Biochemist: The target is a rhodanese-like domain-containing protein from a Gammaproteobacteria bacterium, and the binder is an antibody Fv.

Target sequence: MKYLLRNLLLIFGLIFSNHSLAEGSGKYLSPETVEGTESISLEQAKKMYAEGVTFIDVRSPRQYKKRHIAGAVHLYIKDAFTEQNLSKLGPKETALVIYCNGAHCSLSYKAAEKAVAWGYTNIKYYRDGFRAWRLDGNPLEYVMPK

Starting Fv: VH: QVQLVQSGAEVKKPGSSVKVSCKASGYTFSLYNIHWVRQAPGQGLEWMGWIFAGRGMTQYNEKFKGRVTITADKSTSTAYMELSSLRSEDTAVYYCARLSTRENYWGQGTTVTVSS VL: DIQMTQSPSSLSASVGDRVTITCKASQNVFYDAAWYQQKPGKAPKSLISSASTLQSGVPSRFSGSGSGTDFTLTISSLQPEDFATYFCQQSLSPPFTFGQGTKVEIK

Co-folded model of the target and the binder:
């Protein structure tokens, strides 16, 4: 509800110029909230990261290997993001931060919905994602061969 | 008023080690990377590595072949860079820096001279 | 390692001149390039990140452009305080390598 109301105001402003660009083809905006999760800002994500909370990268293997949040567990939404693999990270109360590239990326909200449906009770939806993390100068890892 | 204040100049013999400190103030030390960059006389800049103070996580320039160790002490908000097995070509000014897309802060530099 | 090659190595210019410095990466770095200014005896000063994003407090006469392998720093109207050495850097992957520098001198 809150995301939809806030985004309706923003989309209302956009409706006068480019409403059709908000749909479907890489111009998509993910929800600001996911029911059953805590939506977190970059600053909150940084605090949780410093405390050792597990970050889950749900992006493609190519994007993860290029660079990712340092120490993030890679669980690609299309294959490895499963209840079985999530269970390896701890009990259902474990704090888990889920991210993809940013607000235009649907993968993290979809992953967050799945985790909630599987009974996870402490999911952190980090919508601003990898791009905001990188631009702020935070820790990154790189898997690309030299 | 973010500040990075480095330790003073050092003169070292080949084969010894040097440890440069970088004391941070004006921000939450545990939430940011500190980079180390050096500059030999008359030369360009060379990235050495970074540390994320909150978890002690590091990444190094492979050029230094394990001679560099970067650490952080959260209780004193101080980062350290130690370079071992010093050679004359390690003579340089060593800088610490906190870097992001819109805000960068640099220490004043620490001159390390390696001579026989 | 990704090499960054600056051109020219030095140039002479007058106050008010438009100055252009180029940097070529040995491989695609997308938009992950930065520019720095350094005066003798001083720490570097960050000017541009992500190819074109101006750092806080940097005058608007500085601009950056480019992507992929080719990057440009432009000073639209050179001021007396702009005589310095300029470095580019790739920020895509470690080691985060710098160009050799371009010294901008008064004519």
């Amino acid at each position: 509800m809150k995301y939809l109301l806030r985004n309706l105001l923003l989309i209302f402003g956009l409706i006068f110029s480019n409403h059709s660009l908000a749909e479907g083809s890489g111009k998509y905006l993910s929800p600001e909230t996911v029911e059953g999760t805590e939506s977190i800002s970059l600053e909150q994500a940084k605090k949780m990261y410093a405390e050792g909370v597990t970050f889950i990268d749900v992006r493609s293997p190519r994007q993860y290997k290029k660079r990712h949040i340092a120490g993030a567990v890679h669980l690609y939404i299309k294959d490895a993001f499963t209840e079985q693999n999530l269970s390896k990270l701890g009990p259902k109360e474990t704090a888990l931060v889920i991210y993809c590239n940013g607000a235009h990326c649907s993968l993290s909200y979809k992953a967050a919905e799945k985790a909630v449906a599987w009974g996870y009770t402490n999911i952190k939806y980090y919508r601003d994602g990898f791009r905001a993390w990188r631009l702020d100068g935070n820790p990154l890892e790189y898997v690309m061969p030299k | 008023q973010v500040q990075l204040v480095q330790s003073g100049a050092e003169v070292k013999k080949p084969g010894s080690s040097v440890k440069v400190s970088c004391k941070a103030s004006g921000y939450t030390f545990s939430l940011y990377n500190i980079h180390w960059v050096r500059q030999a006389p008359g030369q360009g800049l060379e990235w050495m590595g970074w540390i994320f103070a909150g978890r002690g996580m590091t990444q190094y320039n492979e050029k230094f072949k394990g001679r560099v160790t970067i650490t952080a002490d959260k209780s004193t908000s101080t980062a350290y860079m130690e370079l071992s097995s010093l050679r004359s070509e390690d003579t340089a000014v060593y800088y610490c820096a906190r870097l992001s897309t819109r805000e960068n802060y640099w220490g004043q530099g620490t001159t390390v001279t390696v001579s026989s | 390692d990704i090499q960054m090659t600056q051109s020219p190595s030095s140039l002479s210019a007058s106050v008010g001149d438009r100055v252009t410095i180029t940097c070529k990466a040995s491989q695609n770095v997308f938009y992950d390039a930065a520019w720095y200014q350094q005066k003798p005896g001083k720490a570097p000063k960050s000017l541009i990140s992500s190819a074109s994003t101006l750092q806080s407090g940097v005058p608007s006469r500085f601009s950056g452009s480019g992507s992929g392998t080719d990057f440009t720093l432009t000073i639209s109207s050179l001021q007396p305080e702009d005589f310095a050495t300029y470095f580019c850097q790739q920020s895509l992957s470690p080691p985060f390598t710098f160009g050799q520098g371009t010294k901008v001198e008064i004519k």

Where does the antibody sit?

Structural biologist: Across target helices bearing Tyr49, Lys66 and Leu135, and loops bearing Arg67, Pro139 and Tyr142. Numbering runs sequentially along each chain, not by an antibody scheme, and residues without a heavy-chain or light-chain label are the target's. Every structure and binding outcome here is computed, not measured.

Biochemist: Light-chain Leu92, in CDR-L3, grazes Lys66, Arg67 and Tyr142. Is predicted binding weaker or stronger with Leu92Tyr?

Structural biologist: Far weaker, so the starting design remains our reference, the best so far. The variant has no reliable pose, leaving no contacts to explain why.

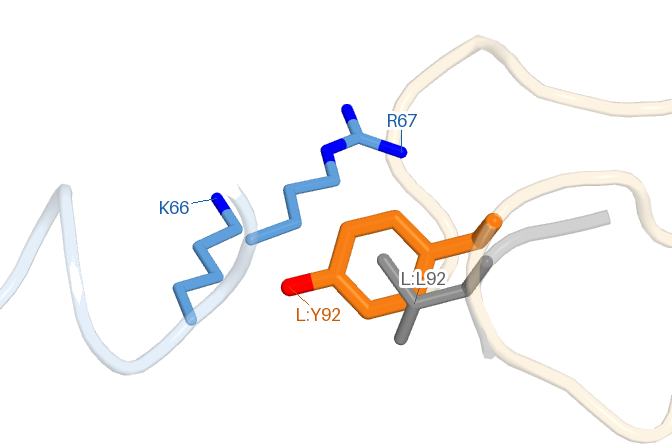
Light-chain Leu92Tyr beside Lys66 and Arg67, with the old side chain gray, the new one orange and target residues blue. Dashes in these pictures mark polar contacts in a single prediction; the description keeps to bonds found in a majority of the models.

Biochemist: Heavy-chain Ser100, in CDR-H3, rests against Asp136. Is Ser100Thr predicted to be the better binder?

Structural biologist: No, predicted far worse, with no dependable placement. Threonine keeps the hydroxyl but adds a methyl, which may crowd this spot.

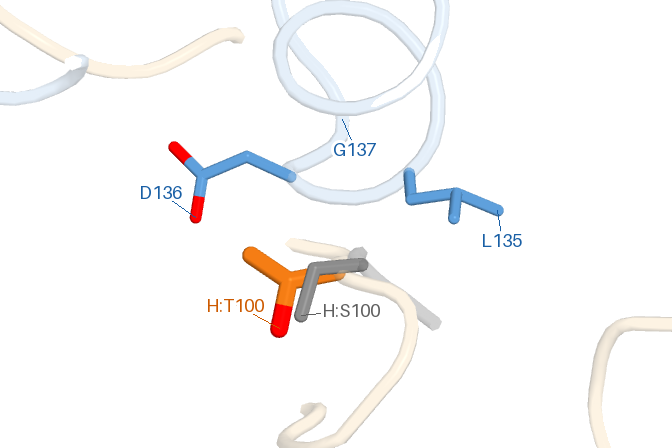
Heavy-chain Ser100Thr near Leu135, Asp136 and Gly137.

Biochemist: Back at light-chain Leu92 and its glancing contacts, is predicted binding lost or gained with Leu92Gln?

Structural biologist: It declines sharply. Glutamine could in principle hydrogen-bond to the basic residues nearby, but no trustworthy pose emerges, and the cause is unclear.

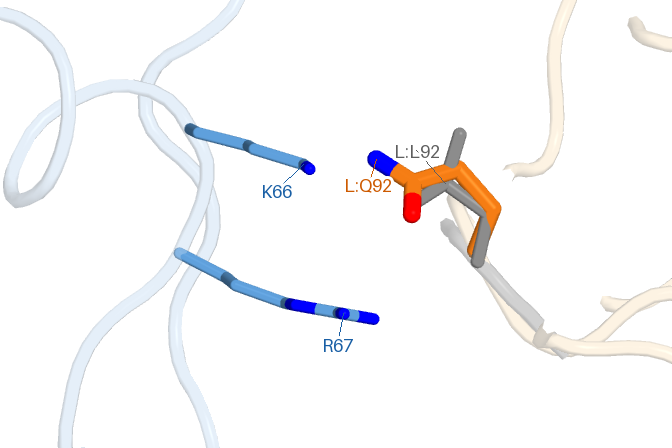
Light-chain Leu92Gln, overlaid on the reference pose, near Lys66 and Arg67.

Biochemist: Heavy-chain Thr101, in CDR-H3, lies against Leu135 and hydrogen-bonds to its backbone through both backbone and side chain. Would Thr101Met tighten or loosen the modelled grip?

Structural biologist: Neither, likely. Methionine keeps the packing and the bond between backbones, while the hydroxyl's bond goes, as does light-chain Phe30's contact with Lys66. The hydroxyl seems dispensable, but a tie leaves the reference unchanged.

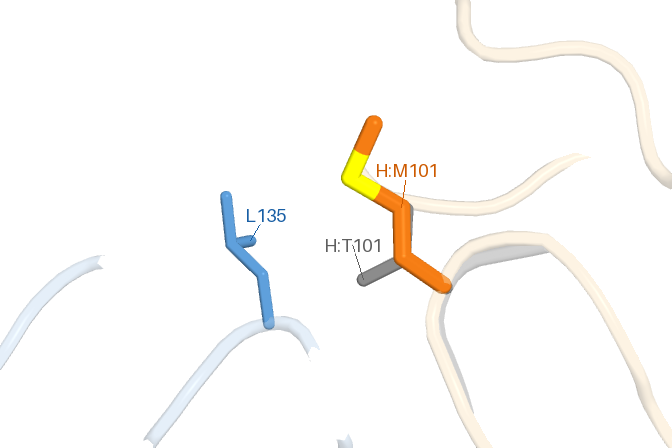
Heavy-chain Thr101Met beside Leu135.

Biochemist: Heavy-chain Gly54, in CDR-H2, brushes Ala50, and light-chain Pro94, in CDR-L3, leans on Tyr142. Weaker or stronger in prediction: heavy-chain Gly54Leu + light-chain Leu92Lys + light-chain Pro94Leu?

Structural biologist: Much weaker, without a credible pose. Lysine beside Lys66 and Arg67 might be repelled, or losing proline might loosen the loop, but no substitution can be singled out.

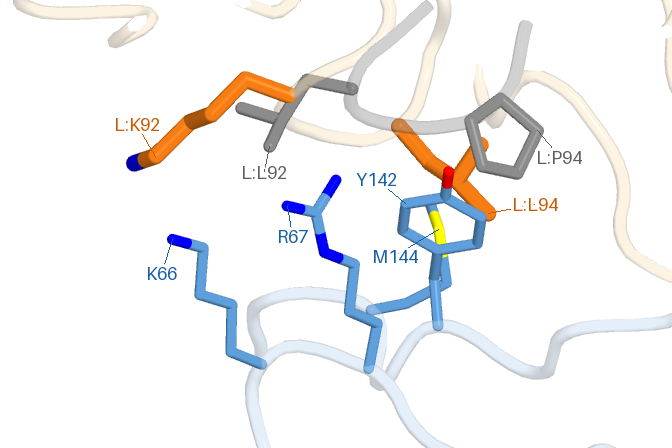
Light-chain Leu92Lys + Pro94Leu with Lys66, Arg67, Tyr142 and Met144.

Biochemist: Heavy-chain Trp50, in CDR-H2, sits against Pro139. Is Trp50Ile predicted to bind better?

Structural biologist: No, predicted much worse, and its placement is uncertain. Proline packs well against aromatic faces, and isoleucine probably cannot replace that broad surface.

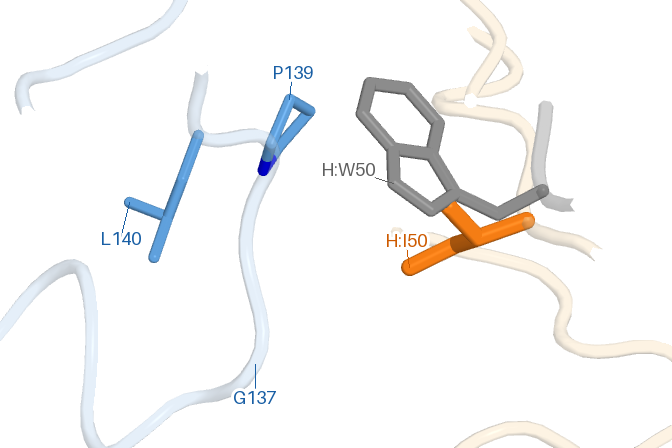
Heavy-chain Trp50Ile near Gly137, Pro139 and Leu140.

Biochemist: In the same loop, heavy-chain Phe52 contacts Tyr49, Ala50 and Pro139. Is predicted binding lost or gained with Phe52Tyr?

Structural biologist: It's gained, and this variant becomes the reference. Tyrosine keeps those contacts, while heavy-chain Arg55 trades packing against Ala50 for a hydrogen bond to Val53's backbone. The benefit may therefore be indirect, through a repositioned neighbour.

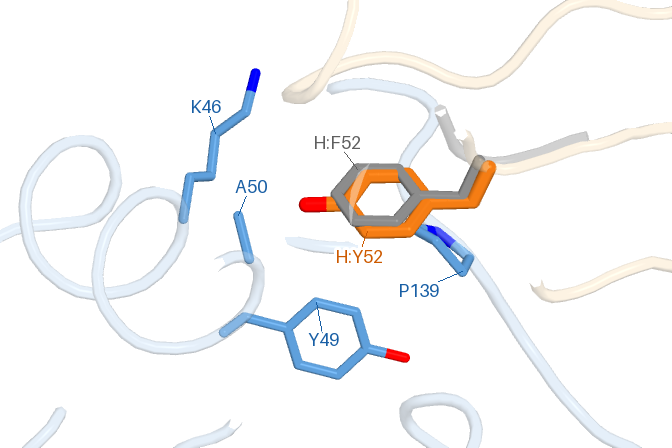
Heavy-chain Phe52Tyr among Lys46, Tyr49, Ala50 and Pro139.

Biochemist: Heavy-chain Met57, also in CDR-H2, touches Tyr49 and Ala70. Would Met57Trp tighten or loosen the predicted grip?

Structural biologist: Loosen it greatly, leaving no convincing pose. A bulky, rigid indole may not fit where flexible methionine does.

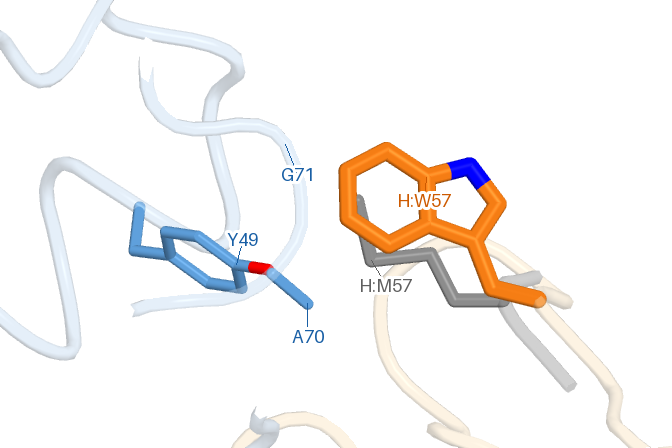
Heavy-chain Met57Trp near Tyr49, Ala70 and Gly71.

Biochemist: And heavy-chain Met57Leu, at that same contact: weaker or stronger?

Structural biologist: Neither, by prediction, so methionine stays. Leucine keeps Tyr49 but loses Ala70, and light-chain Phe96 loses contact with Tyr142. A hydrophobic side chain of similar size appears adequate.

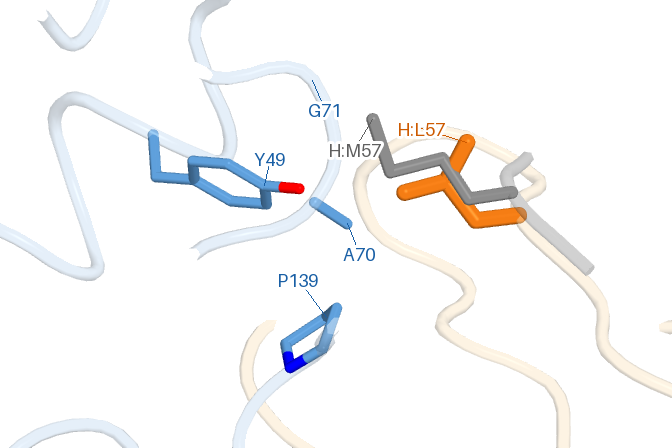
Heavy-chain Met57Leu with Tyr49, Ala70, Gly71 and Pro139.

Biochemist: Light-chain Asp32, in CDR-L1, forms salt bridges with Arg67 and Arg134. Is Asp32Glu predicted to be the better binder?

Structural biologist: No, predicted comparable, so aspartate stays. Glutamate keeps the bridges and adds packing against Arg67, while light-chain Phe96 comes off Tyr142. The charge probably matters more than the reach.

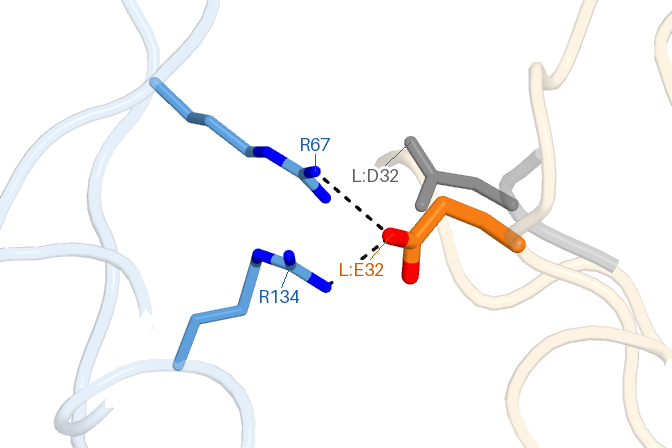
Light-chain Asp32Glu with Arg67 and Arg134.

Biochemist: Heavy-chain Asn33, in CDR-H1, rests on Pro139 in the reference. Is predicted binding lost or gained with Asn33Val?

Structural biologist: It's gained, and the substitution joins heavy-chain Phe52Tyr in the reference. Valine packs against Asn138 as well as Pro139. A compact nonpolar group plausibly suits the proline ring better than an amide, which is costly to strip of water.

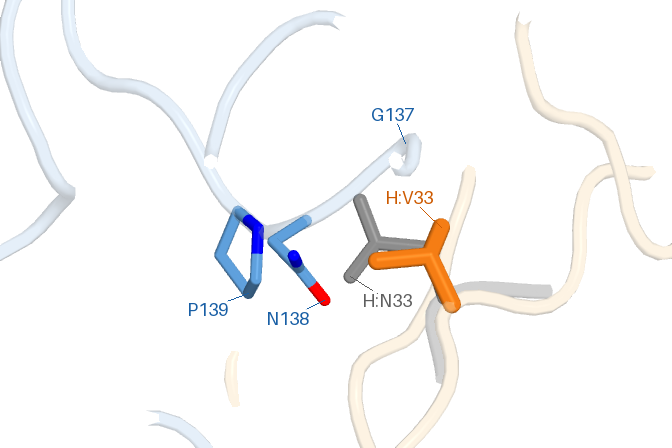
Heavy-chain Asn33Val beside Gly137, Asn138 and Pro139.

Biochemist: Heavy-chain Gly54 still just brushes Ala50. Would Gly54Ala tighten or loosen the modelled grip?

Structural biologist: Neither, likely, and glycine stays. The alanine and heavy-chain Arg55 both settle against Ala50, but that arginine loses its bond to Val53, and heavy-chain Leu31 leaves Lys46 and Lys47. Gains and losses seem to cancel.

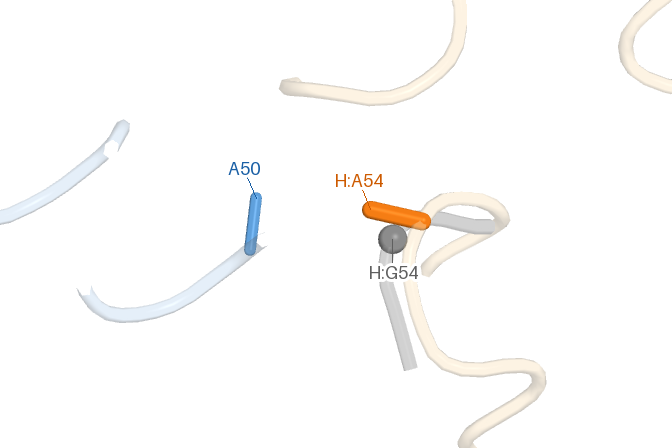
Heavy-chain Gly54Ala beside Ala50.

Biochemist: Heavy-chain Tyr52 now lies against Tyr49 and Pro139. Changing it along with those lightly touching positions gives heavy-chain Tyr52Pro + heavy-chain Gly54His + light-chain Leu92Met. Weaker or stronger?

Structural biologist: Far weaker in prediction, with no reliable placement. Proline removes the aromatic ring and could distort CDR-H2, though the other substitutions may contribute.

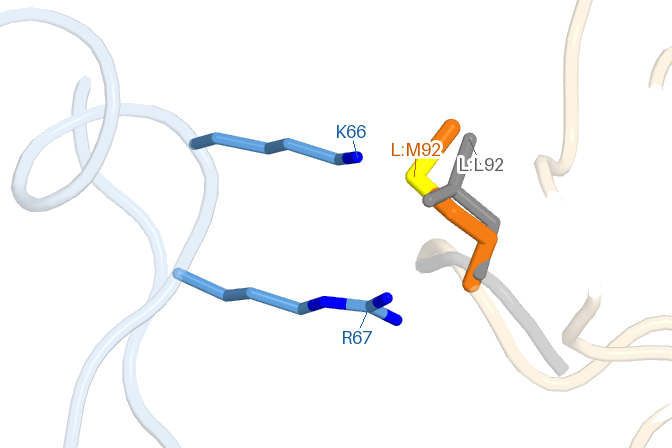
Light-chain Leu92Met, overlaid on the reference pose, near Lys66 and Arg67.

Biochemist: Light-chain Leu92 still grazes Lys66, Arg67 and Tyr142. Is Leu92Tyr predicted to be better on the current reference?

Structural biologist: No, predicted comparable, so it isn't kept. Tyrosine lies against Lys66 and Arg67, while light-chain Ser93 loses Tyr142. The same substitution fares far worse in the starting design, so perhaps the improved heavy chain makes this position more forgiving.

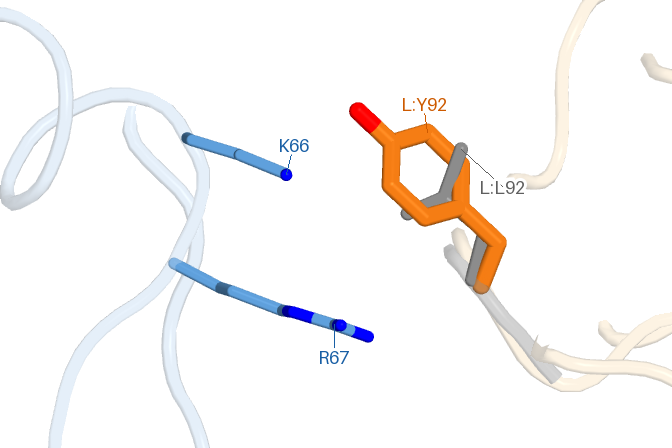
Light-chain Leu92Tyr with Lys66 and Arg67.

Biochemist: Is predicted binding lost or gained if that leucine shrinks, with light-chain Leu92Val?

Structural biologist: It's preserved, and the reference stands. Valine skims the same residues, suggesting that leucine's extra length contributes little.

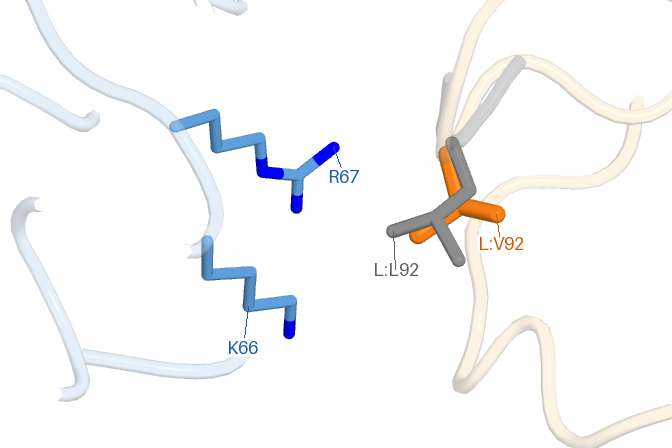
Light-chain Leu92Val near Lys66 and Arg67.

Biochemist: Heavy-chain Arg102, in CDR-H3, has no consistent target contact, while light-chain Ser93, next to that leucine, touches Tyr142. Would heavy-chain Arg102Tyr + light-chain Leu92His + light-chain Ser93Phe tighten or loosen the predicted grip?

Structural biologist: Tighten it, making this the reference. The new tyrosine reaches Leu135, histidine hydrogen-bonds to Arg67, and phenylalanine rests against Tyr142. Added nonpolar packing and the new bond could both help, but their shares cannot be separated.

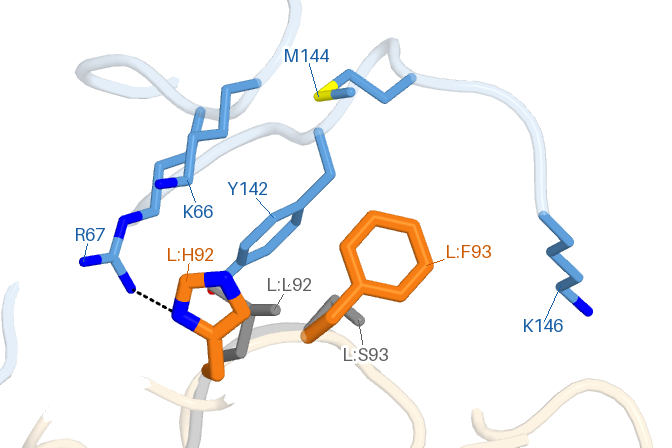
Light-chain Leu92His + Ser93Phe with Lys66, Arg67, Tyr142, Met144 and Lys146.

Biochemist: Which design is best overall?

Structural biologist: That one, carrying heavy-chain Asn33Val + Phe52Tyr + Arg102Tyr and light-chain Leu92His + Ser93Phe. It is predicted to bind far better than the start, with a confidently modelled interface.

Its sequence: VH: QVQLVQSGAEVKKPGSSVKVSCKASGYTFSLYVIHWVRQAPGQGLEWMGWIYAGRGMTQYNEKFKGRVTITADKSTSTAYMELSSLRSEDTAVYYCARLSTYENYWGQGTTVTVSS VL: DIQMTQSPSSLSASVGDRVTITCKASQNVFYDAAWYQQKPGKAPKSLISSASTLQSGVPSRFSGSGSGTDFTLTISSLQPEDFATYFCQQSHFPPFTFGQGTKVEIK

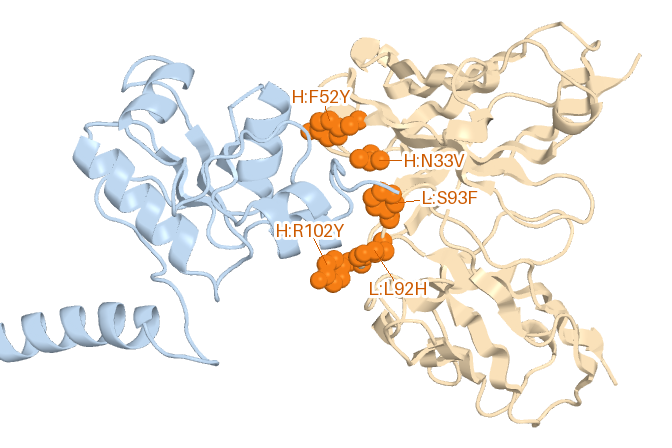
The whole final complex, with the target pale blue, the binder pale orange and side chains that differ from the start as orange spheres.

Biochemist: So what does this target want from a binder?

Structural biologist: The predictions favor aromatic and nonpolar packing around Pro139 and Tyr49: heavy-chain Val33, Trp50 and Tyr52, with methionine or leucine at heavy-chain position 57. Heavy-chain Arg55 and Thr101 hydrogen-bond to the target's backbone, and either acidic residue at light-chain position 32 pairs with Arg67 and Arg134. Heavy-chain Tyr102 and light-chain His92 and Phe93 are favored as a set, with light-chain Pro94 and Phe96 also meeting Tyr142.

They disfavor threonine at heavy-chain position 100, tryptophan at heavy-chain 57, and trading heavy-chain Trp50's ring for isoleucine. Light-chain position 92 calls for caution, because its predicted tolerance depends on the rest of the antibody.